A glutamate sits partway along one helix of the target, its negative charge set among alanines, valines and methionines. Beside that helix lie a second helix, a glycine-containing loop and the ends of two strands. The target is 2-C-methyl-D-erythritol 2,4-cyclodiphosphate synthase from Bacillota, and the binder is a 63-residue miniprotein.

Target sequence: MTNRIGQGIDVHPLVANRPLILGGVHIPFEKGLEGDTDGDVLTHAYMDAILGALAMGDLGTYFHAEDPDVKGASSVALMARVVEMMAHAHYQVISADLTIVAQRPKVAPYIQAIRQNLSRASGCPLDYFSVKATTTDHLGALGREEGILALATVLLAPV

Starting binder: MRERLSNEELIEALVLRAARNARTPEEVVDYVQFVMSESRNGGNYELSDEERARVIRLYRERR

Folding the sequences together gives this model.
């Protein structure tokens, strides 16, 4: 077995009257992300990157909105299911690089908590787990604060 | 269609993964409990005393 690379990309609209959750961390803000779960776009991108590295498709293949275990679930809790799938394939995450693209809010104060949370949930060592954020300099839908985009890249190795 | 790991198989696989990061046996038990509770028994799985002891033994063997 050999090392495998995966990539995930996800975007969710910002809407009123929802909490903002990124990487399982609640961020105080006037809007939150819409979705069938808690709308955690960063955790979704990370899970898609893991599934992509396994050549197993994406979250939609395995986690259906009508499933009572999925509806309303925290996205970090769904990570446990992805970890089992990765364990079944005899792989582990050895490196991850995540990017949040958001005009507002400022996420820098929460980056270390996000790193700690997703590193723990997935089993990737903290020193090999990077999270960073950028804006679009007010360009486009992301710059107009209509949504948040997340990117994730992972390297899996055999166990 | 796809066979899932047995509880014993999943626990062992999780210990192997957690050993890279854990500084104490309690950290490994907490990680295994987290994953098992979300993956098994409709979200209600609790490690038995025997399973907790086994997690600690496996961790110590891998140090």
């Amino acid at each position: 077995m050999t090392n495998r690379i995966g990539q995930g990309i996800d975007v969710h609209p910002l809407v009123a009257n929802r909490p903002l959750i990124l990487g399982g961390v609640h961020i105080p803000f006037e809007k939150g992300l819409e979705g069938d779960t808690d709308g955690d776009v960063l955790t979704h991108a990370y899970m898609d990157a893991i599934l992509g590295a396994l050549a197993m498709g994406d979250l939609g293949t395995y986690f259906h909105a009508e499933d009572p275990d999925v509806k309303g679930a925290s996205s970090v809790a769904l990570m446990a299911r992805v970890v089992e799938m990765m364990a079944h394939a005899h792989y582990q995450v050895i490196s991850a690089d995540l990017t949040i693209v958001a005009q507002r809010p400022k996420v820098a104060p929460y980056i270390q908590a996000i790193r700690q949370n997703l590193s723990r949930a997935s089993g990737c060592p903290l020193d090999y787990f990077s999270v960073k954020a950028t804006t679009t300099d007010h360009l486009g839908a992301l710059g107009r604060e209509e949504g948040i985009l997340a990117l994730a890249t992972v390297l899996l190795a055999p166990v | 269609m796809r066979e899932r790991l047995s509880n014993e198989e999943l626990i062992e696989a999780l210990v192997l993964r957690a050993a890279r990061n854990a500084r104490t046996p309690e950290e490994v038990v907490d990680y295994v409990q987290f994953v098992m509770s979300e993956s098994r028994n409709g979200g209600n799985y609790e490690l038995s005393d025997e399973e907790r002891a086994r997690v600690i033994r496996l961790y110590r063997e891998r140090r």

Every structure and outcome here is computed, and none has been confirmed by experiment. Each design makes swaps in the template, the best binder so far, and is compared with it. The first template is the starting binder, which the prediction cannot place reliably on the target.

The first design combines A13G in helix 1 with D30Y and V35A in helix 2, and is a poorer predicted binder. It has no dependable placement either, so contacts cannot explain the decline.

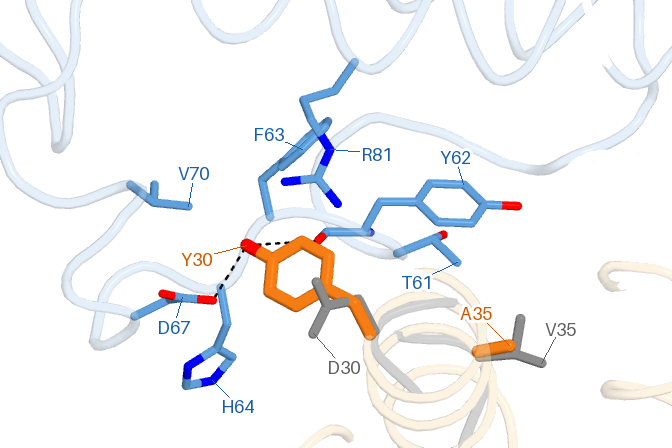
D30Y and V35A near the target's Y62, F63 and R81, with the old binder laid onto the new pose; old side chains are gray, new ones orange and target residues blue. Here and below, any dashes link polar atoms that lie close in one sampled model; the text follows the consensus of the predictions, so the two can differ.

With A13T and R20P in helix 1 and Y31W in helix 2, predicted binding is reduced. The binder again finds no settled position. Proline tends to disrupt helices, but no swap can be singled out.

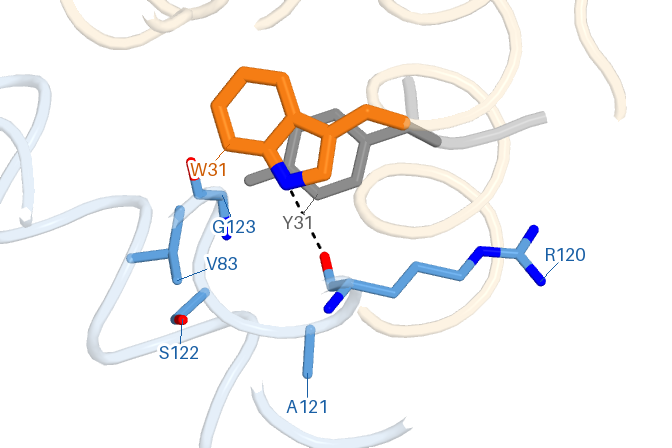
Y31W beside the target's V83, R120 and G123.

L14Y, R20K and N21R in helix 1, together with F34M in helix 2, come out behind in the prediction. The placement remains uncertain, leaving no contacts to interpret.

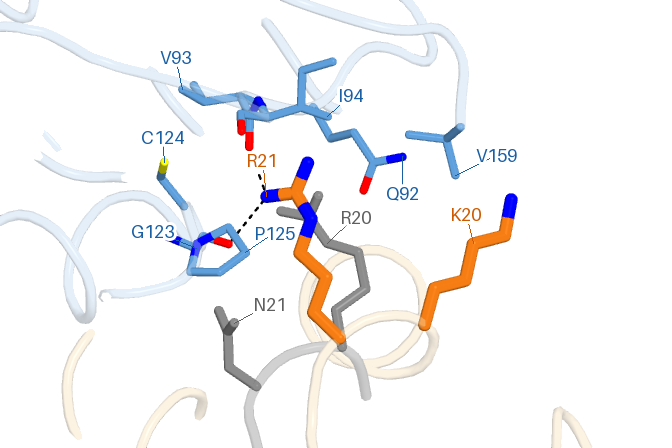
N21R and R20K near the target's Q92, I94 and P125.

Next, L16A, R17M and N21Y in helix 1 join V35I in helix 2, and predicted binding is improved. A defined interface appears. The binder's M17 rests against the target's Q92, Y21 against its G123 and P125, and I35 against its A80, while A16 grazes its V159. Replacing arginine and asparagine with more hydrophobic residues plausibly suits this largely uncharged surface, though the credit belongs to the group. This design becomes the template.

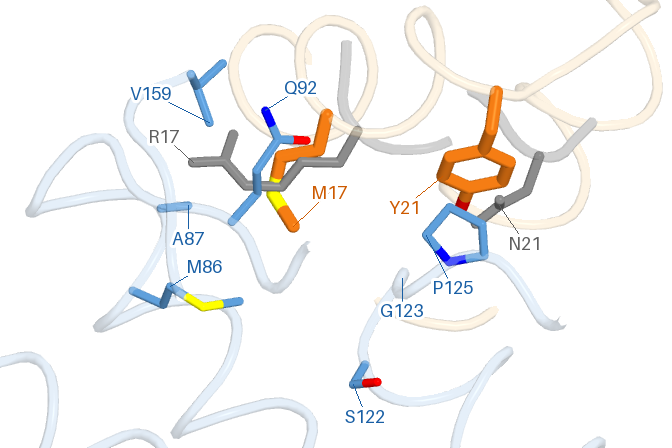
R17M and N21Y near the target's A87, Q92, G123 and P125.

R4H and L5D in the opening loop, with R20E in helix 1 and E38A in helix 2, lower predicted affinity. In the template, R4 forms a salt bridge with the target's E84, the glutamate we began with, despite lying near the target's positive R81. The binder's L5 hydrogen-bonds to E84 through its backbone, R20 hydrogen-bonds to the target's Q92, and E38 lies against its A77 and A80. After the swaps, no reliable placement survives. Removing a positive charge and adding a negative one near E84 may contribute.

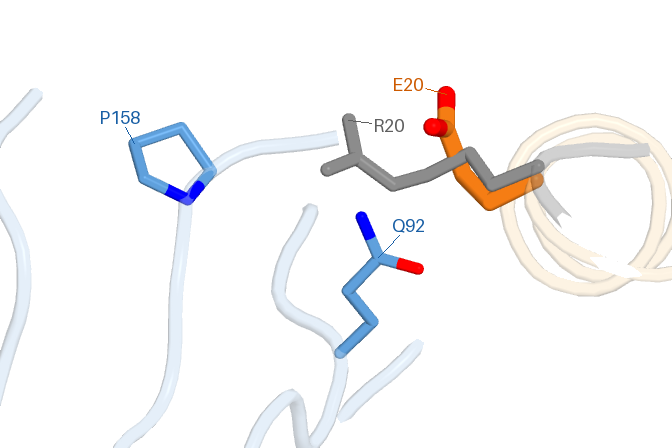
R20E near the target's Q92 and P158.

A design with E3H and R4Q in the opening loop, A13R in helix 1 and E38Q in helix 2 is a poorer predicted binder. The new R13 hydrogen-bonds to the target's H90, but neutral Q4 only brushes E84, and Q38 keeps the target's A80 while losing A77. The binder's Y31 also loses its hydrogen bond to the backbone of the target's G123. These losses apparently outweigh the gain.

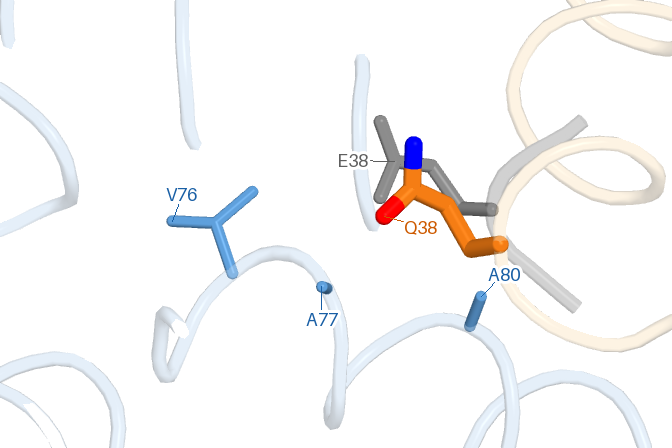
E38Q near the target's V76, A77 and A80.

I56V, in helix 3, leaves predicted binding essentially unchanged. Neither side chain makes lasting contact with the target, so trimming a methyl group here seems to matter little. The template stays.

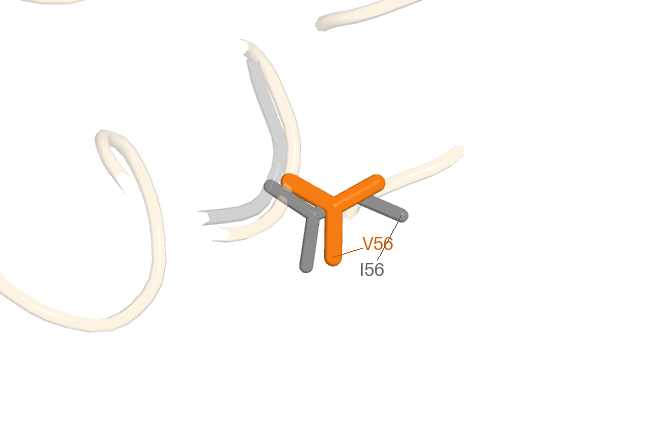
I56V, with no target residue close enough to be drawn.

A16R and Y21P in helix 1, with Y31R and S39Y in helix 2, are predicted to diminish binding sharply. The binder loses its defined position. Both tyrosines that lay against the target's G123 are gone, as is the serine that hydrogen-bonded to its E84. Any of these losses, or the proline within a helix, could be responsible.

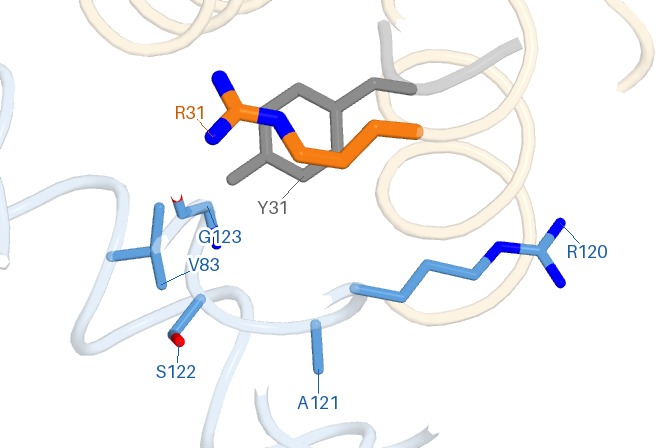
Y31R beside the target's V83, R120 and G123.

Y31W alone, in helix 2, is predicted to boost binding. Tyrosine lay against the target's G123 and hydrogen-bonded to its backbone. Tryptophan keeps the G123 contact, extends to the target's V83 and R120, and hydrogen-bonds to the R120 backbone instead. The larger ring probably fills the space between the target's helices better while still supplying a hydrogen-bond donor. Nearby, the binder's M17 gains the target's A87, and Y21 shifts from its G123 to its Y128. The same swap appeared in the second design, with different partners and no stable placement, so context matters. W31 enters the template.

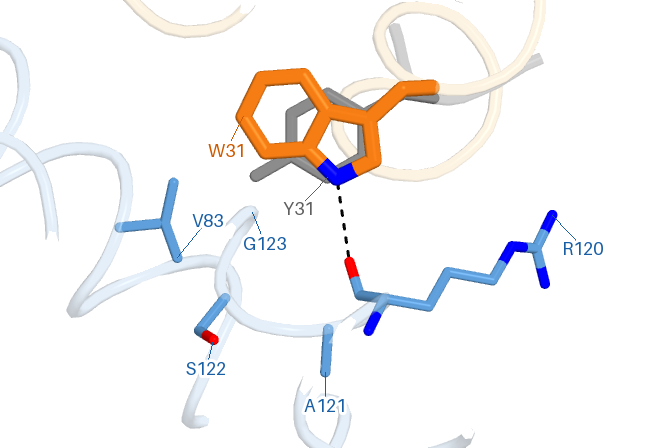
Y31W among the target's V83, R120, A121 and G123.

Y21N in helix 1, I35V in helix 2 and R62A in helix 3 come out behind in the prediction. Asparagine retains the target's P125 but not Y128, valine loses light contact with its R120 and A121, and alanine no longer reaches its V159. All three side chains shrink, suggesting a looser fit.

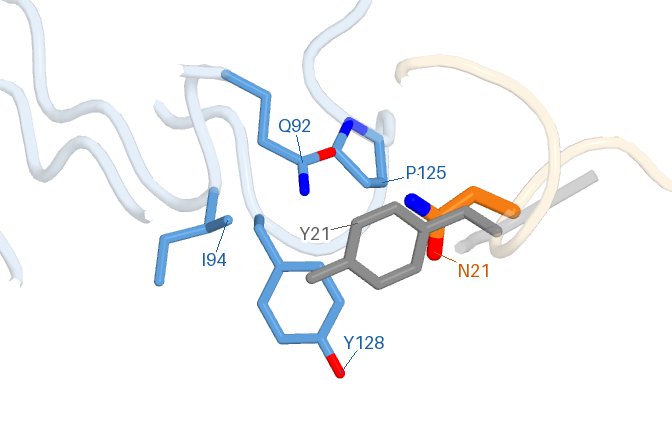
Y21N near the target's P125 and Y128.

Combining R2P in the opening loop with A13G, M17R and A19V in helix 1 gives a much poorer predicted binder. Proline finds the target's M56, Y62 and M85, where arginine had no steady partner, and position 19 stays off the interface. Glycine at 13 and arginine at 17 both give up the target's A87, although R17 touches its Q92 and V159. Glycine may weaken the helix, and a charge may sit badly where methionine fitted.

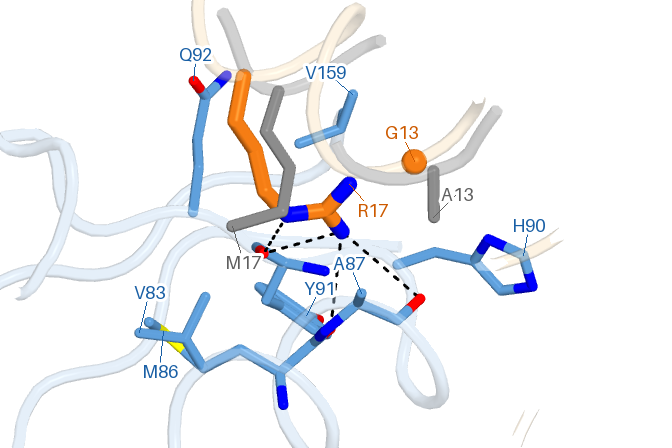
M17R and A13G near the target's A87, H90 and Q92.

Predicted affinity is far lower with R2K in the opening loop and A16V, R20K and Y21M in helix 1. Position 2 stays unengaged, and V16 sits more firmly on the target's V159. However, K20 loses arginine's light contacts around the target's Q92 and I94, and M21 keeps its P125 but not Y128. A flexible chain may be a poor substitute for the flat ring at 21.

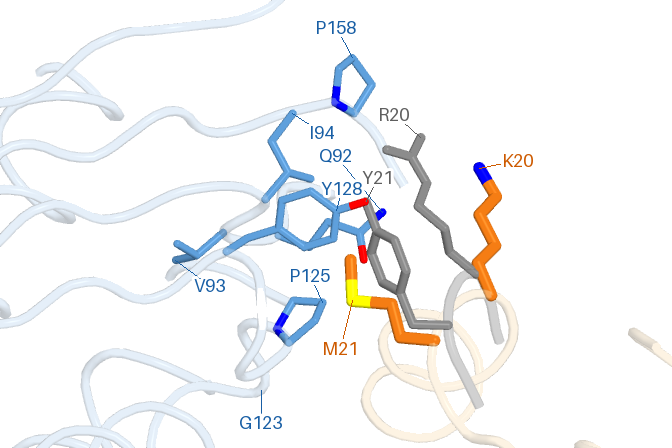
Y21M and R20K near the target's Q92, I94, P125 and Y128.

R2F and E3Y in the opening loop, plus R20Y in helix 1, reduce predicted binding. Every new ring finds target partners: F2 meets F63, R81 and M85, Y3 meets H88, and Y20 meets Q92, I94 and P125. Meanwhile the binder's R4 pulls away from the target's R81, and Y21 from its Y128. The contacts do not clearly explain the result, and added contact evidently guarantees nothing.

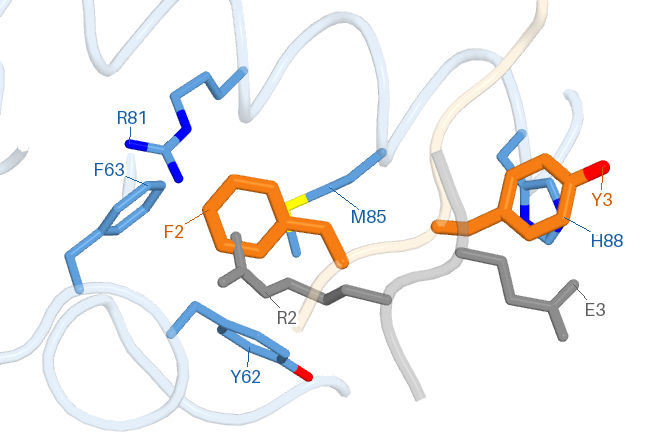
R2F and E3Y near the target's F63, R81, M85 and H88.

F34D alone, in helix 2, lowers predicted affinity. Phenylalanine lay across the target's R120 and A121, whereas aspartate forms a salt bridge with R120. The binder's Y21 also loses the target's Y128. Arginine has a hydrocarbon stem as well as a charged tip, and covering that stem and the adjacent alanine seems worth more here than pairing the charge.

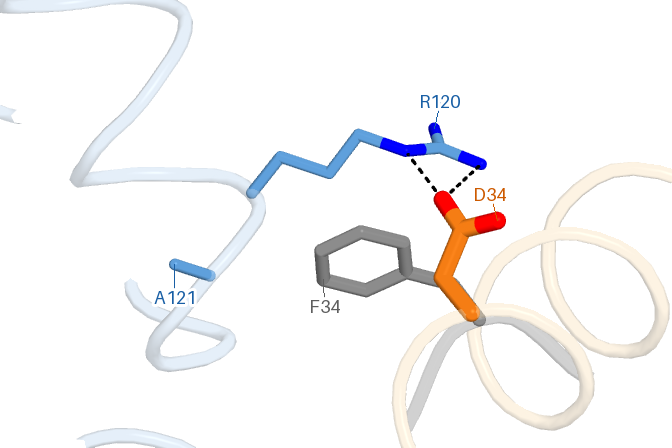
F34D beside the target's R120 and A121.

E3D in the opening loop, L10A and A13Q in helix 1, and R40I in the loop after helix 2 come out far behind in the prediction. Q13 gains a hydrogen bond to the target's H90, and I40 meets its D69 and L78. But the target's E84 loses the cover of L10, the salt bridge from R40 and its contacts with the binder's L5. Dismantling that cluster is the likeliest cause.

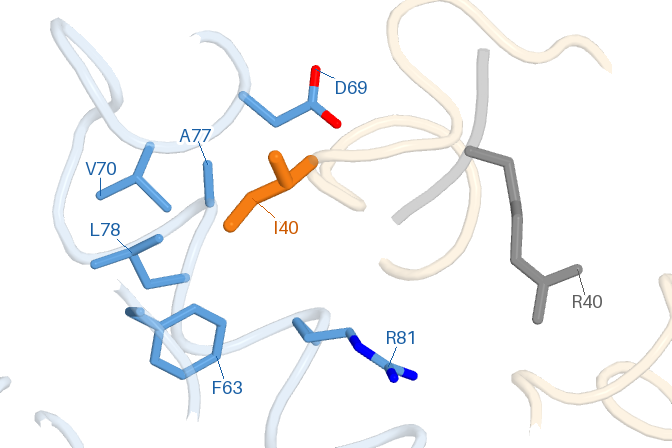
R40I near the target's D69, L78 and R81, with the old binder laid onto the new pose.

With L10N in helix 1 and F34Q and E38F in helix 2, predicted binding is greatly reduced. The binder can no longer be placed with confidence. Polar amides replace the leucine against the target's E84 and the phenylalanine against its R120 and A121. A bulky ring at 38 might also crowd the target's A77 and A80.

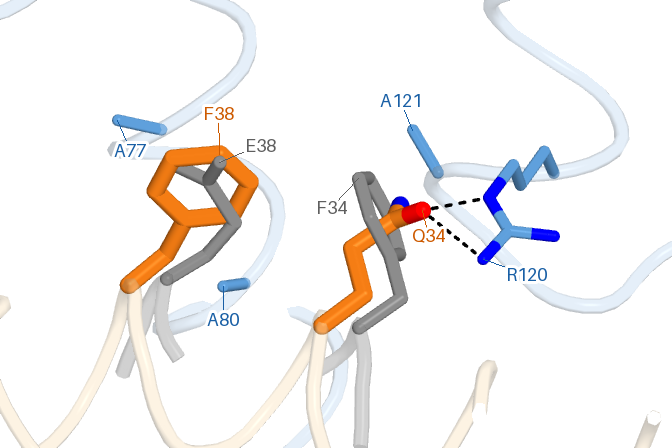
F34Q and E38F near the target's A77, A80, R120 and A121.

R2P in the opening loop, A19V in helix 1 and R52K in helix 3 make a better predicted binder. Proline nestles against the target's M56, Y62 and M85, a hydrophobic patch that arginine left unused. The binder's R20 settles onto the target's I94, and Y21 moves from its P125 and Y128 to its R120 and G123. Positions 19 and 52 make no lasting target contact, so proline is the likeliest contributor, though it is never tested alone. R2P and A19V appeared earlier alongside A13G and M17R, which now makes that latter pair the suspects in the earlier decline. All three new swaps join the template.

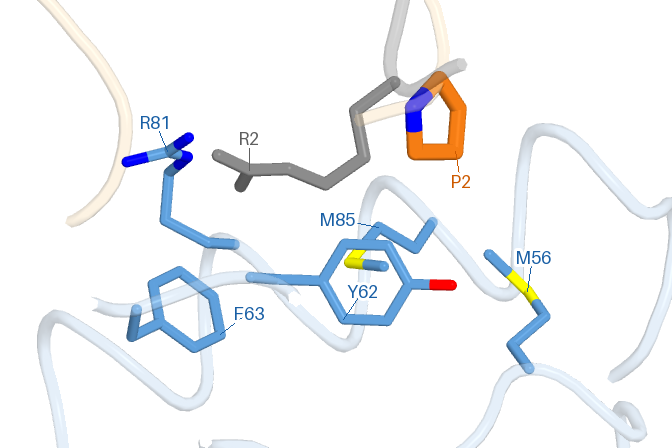
R2P near the target's M56, Y62 and M85.

M17Q in helix 1, W31Y in helix 2, N41D in the following loop and R54E in helix 3 give much lower predicted affinity. Q17 keeps the target's A87 and adds a hydrogen bond to its Y91 backbone. Y31 retains the target's G123 but loses R120, hydrogen bond included, and the binder's Y21 slides back to the target's P125 and Y128. Positions 41 and 54 stay off the interface. Losing tryptophan probably contributes, given its earlier isolated gain.

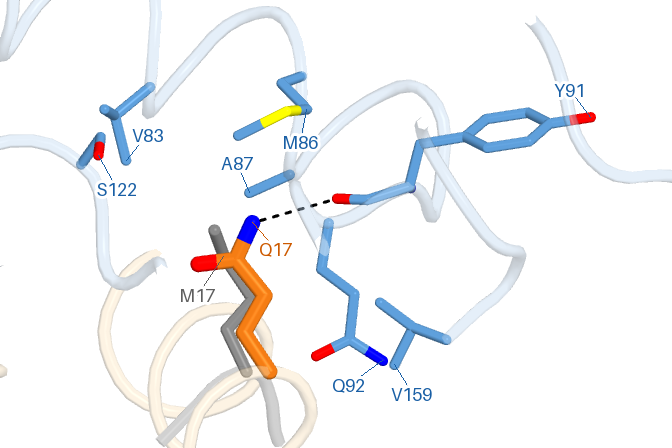
M17Q near the target's A87, Y91 and Q92.

The best design overall therefore carries R2P, L16A, R17M, A19V, N21Y, Y31W, V35I and R52K. It is a far better predicted binder than the start, with a confidently modelled interface.

Final binder: MPERLSNEELIEALVAMAVRYARTPEEVVDWVQFIMSESRNGGNYELSDEEKARVIRLYRERR

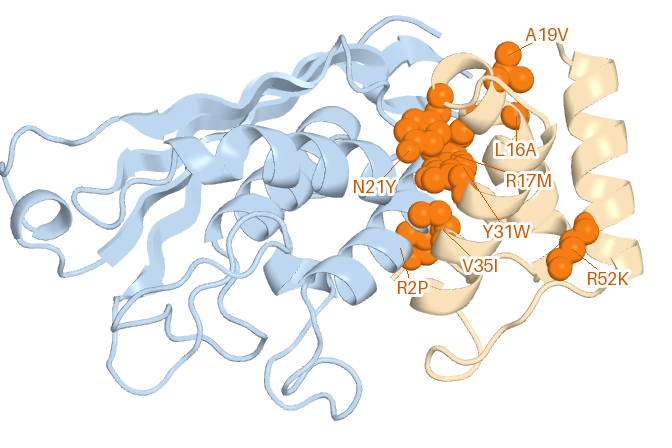
The final complex, with the target pale blue, the binder pale orange and the side chains that differ from the start as orange spheres.

The predictions favor a binder that surrounds the target's E84, using arginines at 4 and 40 for salt bridges, serine at 39 and the backbone at 5 for hydrogen bonds, and leucines at 5 and 10 for cover. Around the target's R120 to G123 they favor aromatic rings: tyrosine at 21, tryptophan at 31 and phenylalanine at 34, the last two supported by single swaps. With less direct evidence, they favor methionine at 17 against the target's A87, arginine at 20 along its Q92 and I94, and proline at 2 against its M56, Y62 and M85. They disfavor trading the ring at 34 for an acid, and in combined swaps they disfavor stripping partners from E84, placing polar residues at 17, or putting proline or glycine into helix 1.